Edits to a minibinder against FliS

The target was the flagellar export chaperone FliS from Acidobacteriota.

Target sequence: MNAYAKSADAYLTQRIMSASPEQQAALIMEAGQRHLGRSIQALNRNDISGAATSLTRVLDAITEATLRLNYEDGGELVENLEKLYDWWTRELVAAGHLKDAKRLAVVAEQMGDIRQAWEQFHEKKTGAVQGAEPSFGNQVI

Starting binder: MTERERIKRYLERKAERYAKTGEKVNLSPGVIRVILRALESDDELLRFIERLADEMAGVNPEFADQLRVLIEAAREARRRNQ

Predicted structure:
């Protein structure tokens, strides 16, 4: 592992450990989006191995997000988010097998929407963005 | 919260949901993979899943059966690694 990769991993880990649960979820979505973008770019240049490696990291991020959901307090919203994350996992496996960059891009857009919703939820709880109401991309509610 | 604790919480919520609703059992494929990896060396988690399967056998047999498939896969993997 090179020095930059080790430093980036340590930085991300420290940010997650100090963040609220909602901020943690947003950070995980952001990491997933980056890896999915890399997977799409790799497919566009016919780098099949690189695309698969990046896609595996997206799947790991989605699994991490799933396990971090607050099932005790979240009710129907958390149940719906779990179902969405499960659908992403299955969709990414299928689209990855078919090398279908368009279907990967749809998931990337949805991950961006969910990241933004987690950030808005965090900001609402801390008062950082007055009047903002969390939105999980309509497909979650 | 540790990985083991997150897995236990996930499975407990699924058990509660399936006991209440009877909905079709659907475990996250990514979580299944994480559970199987953890079970290679985590005896406490294995015992928890065994207990949960027994508890669910009369409540939601489909979920109990899926938990037992995980238990069997873990035991097979451990035997192979001896």

Every structure and binding effect described here was predicted by computation, and none was measured.

The first candidate was Arg6Trp, in the binder's first helix, where Arg6 lay against the target's Leu67 and Arg68 despite sharing the latter's charge. The predicted call was reduced binding. Tryptophan gave no reliable pose, so the cause was uncertain, though a rigid ring may have fitted less well than a flexible chain.

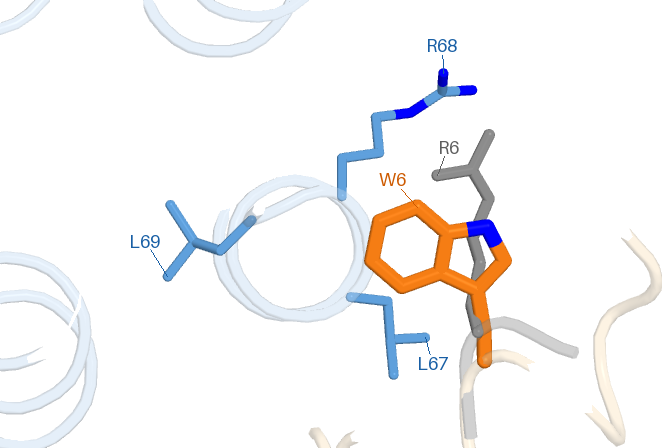
Arg6Trp near target Leu67, Arg68 and Leu69, with the old side chain gray, the new one orange and target residues blue. The close-ups each come from a single predicted structure, whose polar contacts are dashed; the text goes by what most predictions agree on, which may be fewer bonds.

Val25Pro changed a binder loop residue with no stable target contact. Its predicted effect on binding was positive, and it became the incumbent. Proline made no lasting contact either, and binder Asn26 lost a hydrogen bond to target Asp86. The contacts did not explain the gain; proline may have stiffened the loop.

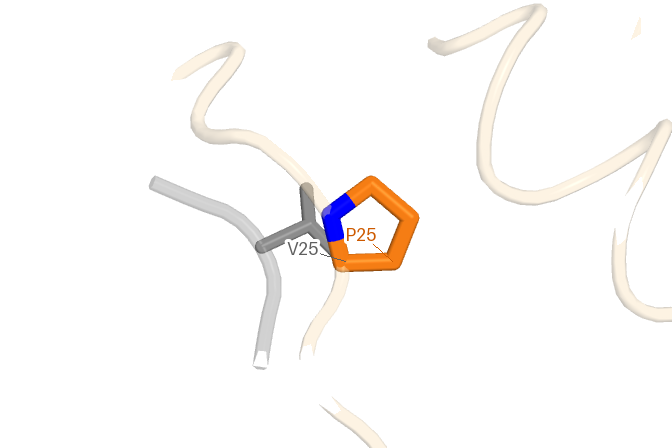
Val25Pro, with no target residue close enough to be drawn.

Arg9Pro replaced a first-helix residue that had no consistent target contact in the incumbent. Once it was made, the modelled interaction was severely undermined. No dependable pose emerged. Proline lacks a backbone amide hydrogen and probably disrupted the helix.

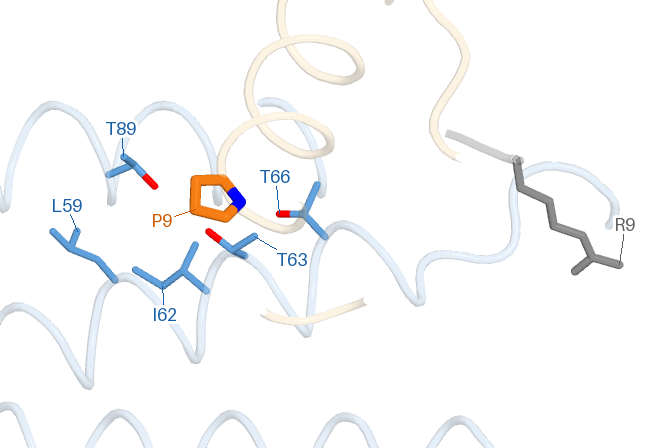
Arg9Pro laid onto the earlier pose, with target Leu59, Ile62, Thr63, Thr66 and Thr89.

The next candidate paired Glu12Arg, at a first-helix position without steady contacts, with Ser28Asn, where the loop serine grazed target Asp86. It was predicted to outperform the incumbent, and both edits were kept. Arg12 found no regular partner, while Asn28 hydrogen-bonded to target Asp86 and Thr89 and rested against Thr89. The amide's longer reach plausibly helped, but neither edit was tested alone.

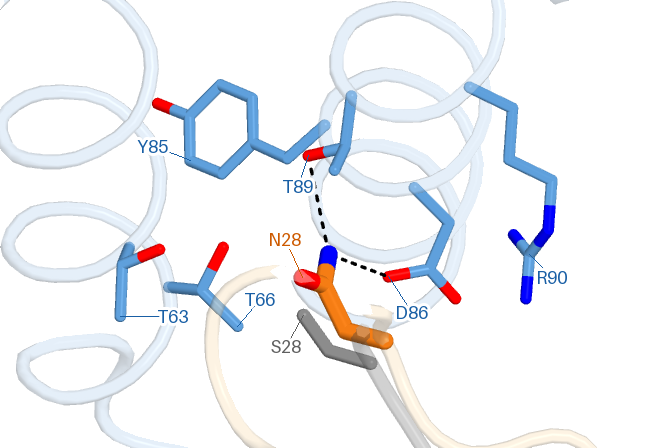
Ser28Asn beside target Asp86, Thr89 and Arg90.

Asn28Lys replaced that amide, the partner of target Asp86 and Thr89. The predicted call was sharply reduced binding. Lysine formed a salt bridge with Asp86 but sat near the target's positive Arg90. The pose shifted, trading several contacts and separating binder Pro29 from target Thr89. Lysine's length and charge seemed ill suited to the site.

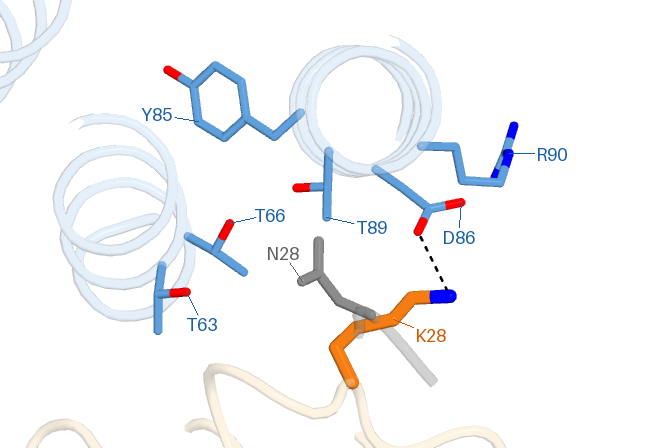
Asn28Lys beside target Asp86, Thr89 and Arg90.

Arg6His revisited the arginine lying against target Leu67 and Arg68. The computed effect on binding was strongly negative. The binder could not be placed with confidence, again suggesting that a ring was a poor substitute there.

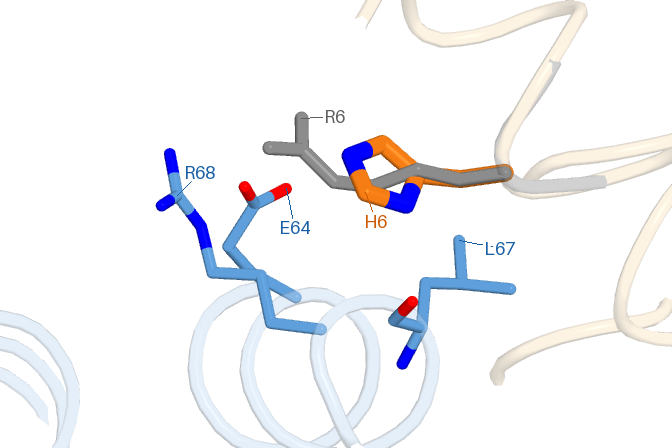
Arg6His laid onto the earlier pose, with target Glu64, Leu67 and Arg68.

Arg33Val and Val34Ser came together in the binder's second helix, where Arg33 formed a salt bridge with target Asp60 and Val34 leaned on target Thr63. With both made, the predicted interaction stayed about level, and the incumbent remained. Val33 had no stable contact, and Ser34 only brushed Thr63. Binder Arg37 took up Asp60 and binder Ile7 met target Leu67, perhaps compensating.

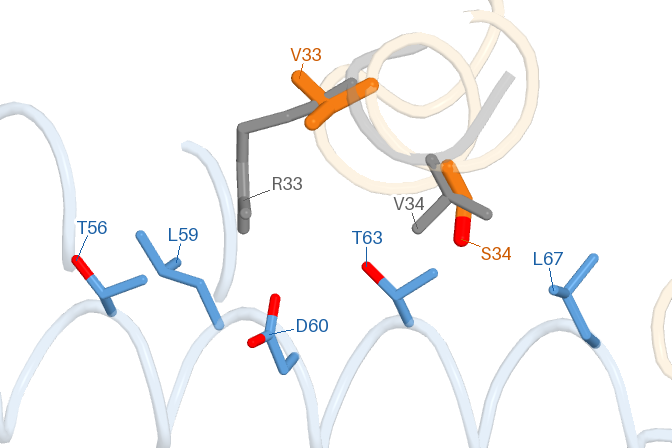
Arg33Val and Val34Ser near target Asp60, Thr63 and Leu67.

Gly30Arg added a side chain where the second helix lightly touched target Thr63 and Thr89. The candidate was predicted to underperform the incumbent. Arg30 lay against target Leu59, Thr63 and Thr89 and paired with Asp60, but binder Arg33 lost Asp60 and Val34 lost Thr63. The added bulk apparently displaced existing contacts.

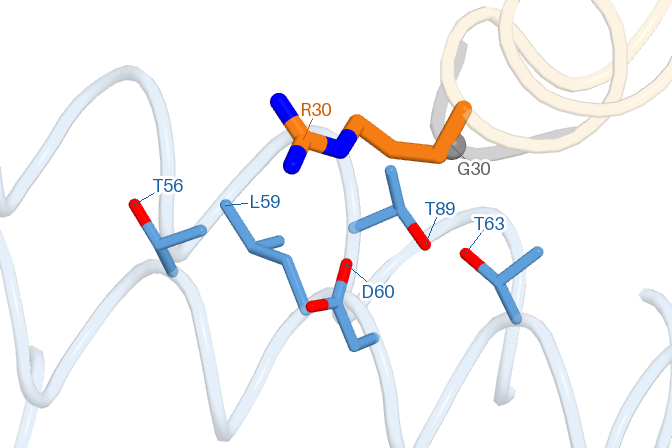
Gly30Arg among target Leu59, Asp60, Thr63 and Thr89.

Leu27Arg and Asn28Ile altered adjacent loop residues, the first skimming target Arg90 and the second hydrogen-bonding to target Asp86 and Thr89. The predicted call was greatly reduced binding. There was no trustworthy pose. Either a positive charge near Arg90 or the loss of the amide could have been responsible.

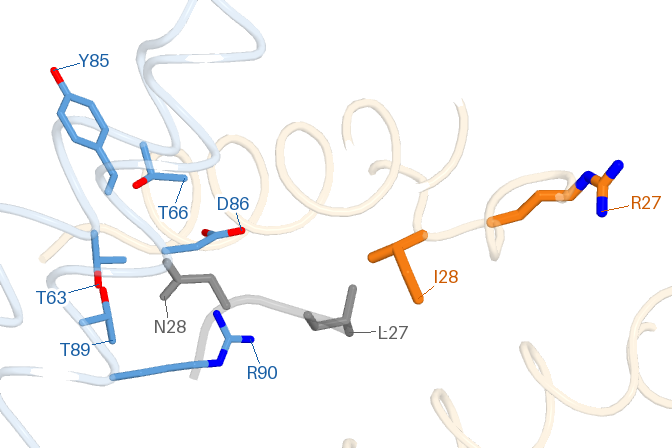
Leu27Arg and Asn28Ile laid onto the earlier pose, with target Asp86, Thr89 and Arg90.

Arg13Val removed a first-helix arginine that lay against and hydrogen-bonded to target Tyr71 and formed a salt bridge with target Glu82. The predicted effect on binding was strongly negative. Valine still touched Tyr71 but made neither polar contact, and binder Asn28 lost both hydrogen bonds. New contacts from binder Ile7 and Tyr10 apparently could not compensate.

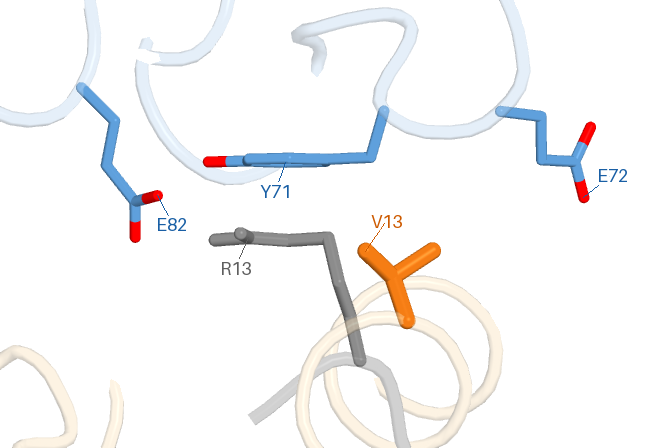
Arg13Val near target Tyr71, Glu72 and Glu82.

Val34Ser was then tried alone, replacing the valine against target Thr63. Once it was made, the modelled interaction was strengthened, and this candidate became the incumbent. Serine only skimmed target Thr63 and Leu67, while binder Ile7 gained contact with Leu67 and Asn28 lost its bond to target Asp86. A smaller residue may have let the first helix settle closer. The earlier neutral pairing therefore suggested that Arg33Val carried a cost.

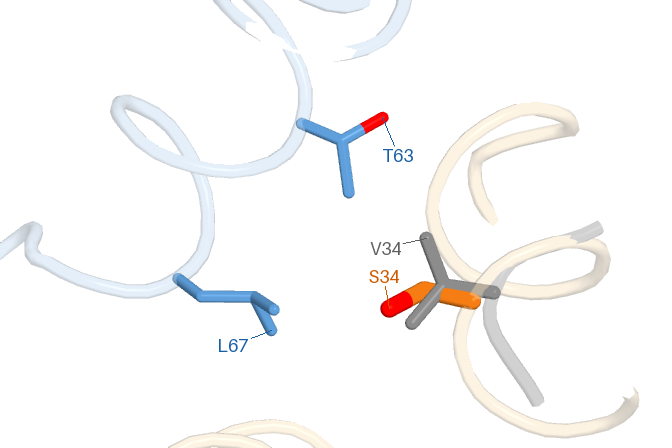
Val34Ser beside target Thr63 and Leu67.

Arg6Lys and Asn28Ser changed the arginine against target Leu67 and Arg68 and the asparagine bonded to target Thr89. The candidate was predicted to fall far below the incumbent. Lys6 kept Leu67 and gained a salt bridge with target Glu64, while Ser28 merely grazed target Asp86. Binder Ile7, Leu27 and Pro29 each lost a contact. Both regions seemed to loosen, and the edits' effects could not be separated.

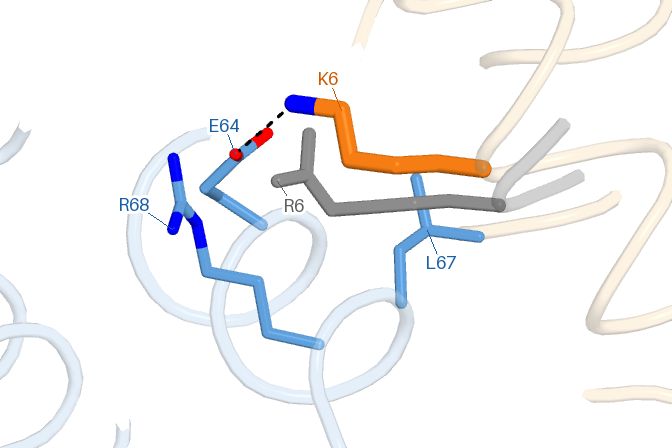
Arg6Lys near target Glu64, Leu67 and Arg68.

Asn28His put a ring in place of the amide that touched and hydrogen-bonded to target Thr89. The predicted call was much weaker binding. No reliable pose was found; the ring may have been too bulky.

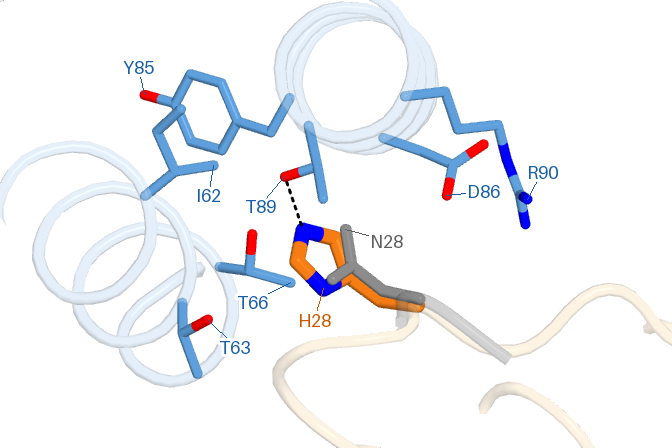
Asn28His near target Thr66, Asp86, Thr89 and Arg90.

Another candidate combined Arg9Tyr with Asn28His. In the incumbent, Arg9 hydrogen-bonded to the target backbone at Leu67 and Leu69, and Asn28 to target Thr89. The computed effect on binding was strongly negative. Tyr9 only brushed the target loop from Leu69 to Glu72. His28 kept a bond to Thr89, but binder Leu27 and Pro29 lost target Arg90. Histidine had already fared poorly alone, so tyrosine's share was unclear.

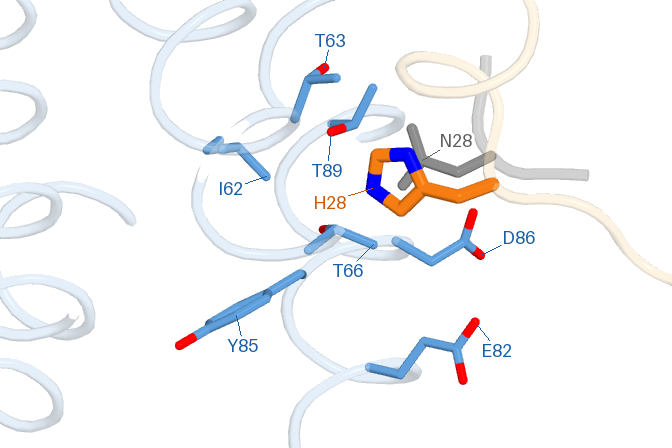
Asn28His near target Thr66, Tyr85, Asp86 and Thr89.

Arg13Glu reversed the charge of the residue resting on target Tyr71 and paired with target Glu82. With this edit, the predicted interaction was greatly undermined. Glutamate retained the Tyr71 contact but lost the salt bridge. As with valine, touching Tyr71 seemed insufficient without the positive charge.

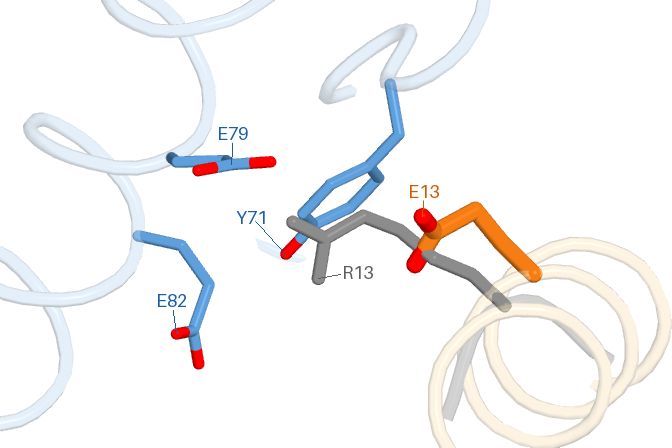
Arg13Glu near target Tyr71, Glu79 and Glu82.

Asn28Thr exchanged the amide bonded to target Thr89 for a short, branched side chain. The candidate was predicted to underperform the incumbent by a wide margin. Threonine touched Thr89 without a hydrogen bond, binder Ile7 and Arg9 lost target Leu67, and binder Asn26 lost target Arg90. Its hydroxyl probably lacked the amide's reach and geometry.

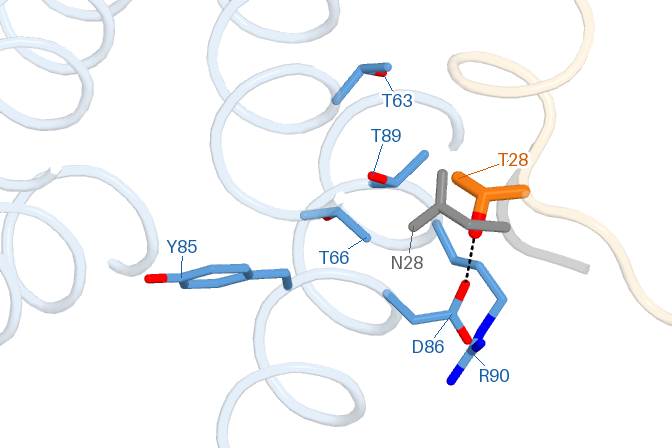
Asn28Thr beside target Asp86, Thr89 and Arg90.

The best design carried Glu12Arg, Val25Pro, Ser28Asn and Val34Ser. It had a confidently modelled interface and was predicted to bind far better than the start.

Final binder: MTERERIKRYLRRKAERYAKTGEKPNLNPGVIRSILRALESDDELLRFIERLADEMAGVNPEFADQLRVLIEAAREARRRNQ

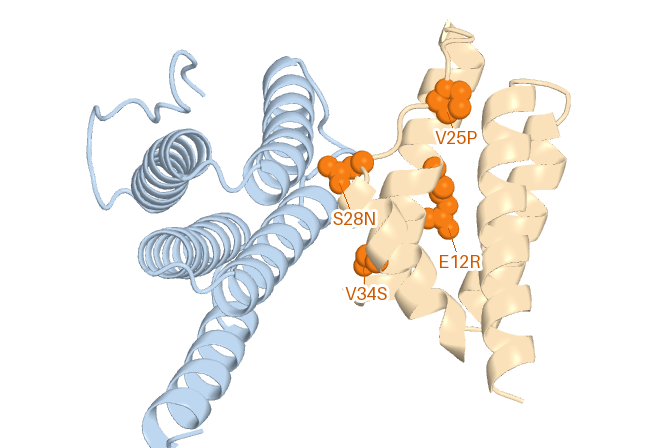
The final complex, with the target pale blue, the binder pale orange and side chains that differ from the start as orange spheres.

Along the binder's first helix, the predictions favored arginine at position 6 against target Leu67 and Arg68, and arginine at 13 spanning target Tyr71 and Glu82. Binder Ile7, Tyr10 and Val31 also gathered on Leu67, while Arg9 held the nearby target backbone. In the binder's loop, they favored proline at 25 and asparagine at 28, whose compact amide bonded to target Thr89 while its neighbors engaged target Arg90. In the second helix, they favored small residues facing target Thr63, glycine at 30 and serine at 34, and probably arginine at 33 opposite target Asp60.

The predictions argued against rings at binder position 6, proline at 9, loss of the positive charge at 13 and a long side chain at 30, and every candidate that replaced Asn28 fared much worse. New salt bridges did not rescue candidates that lost established contacts around them.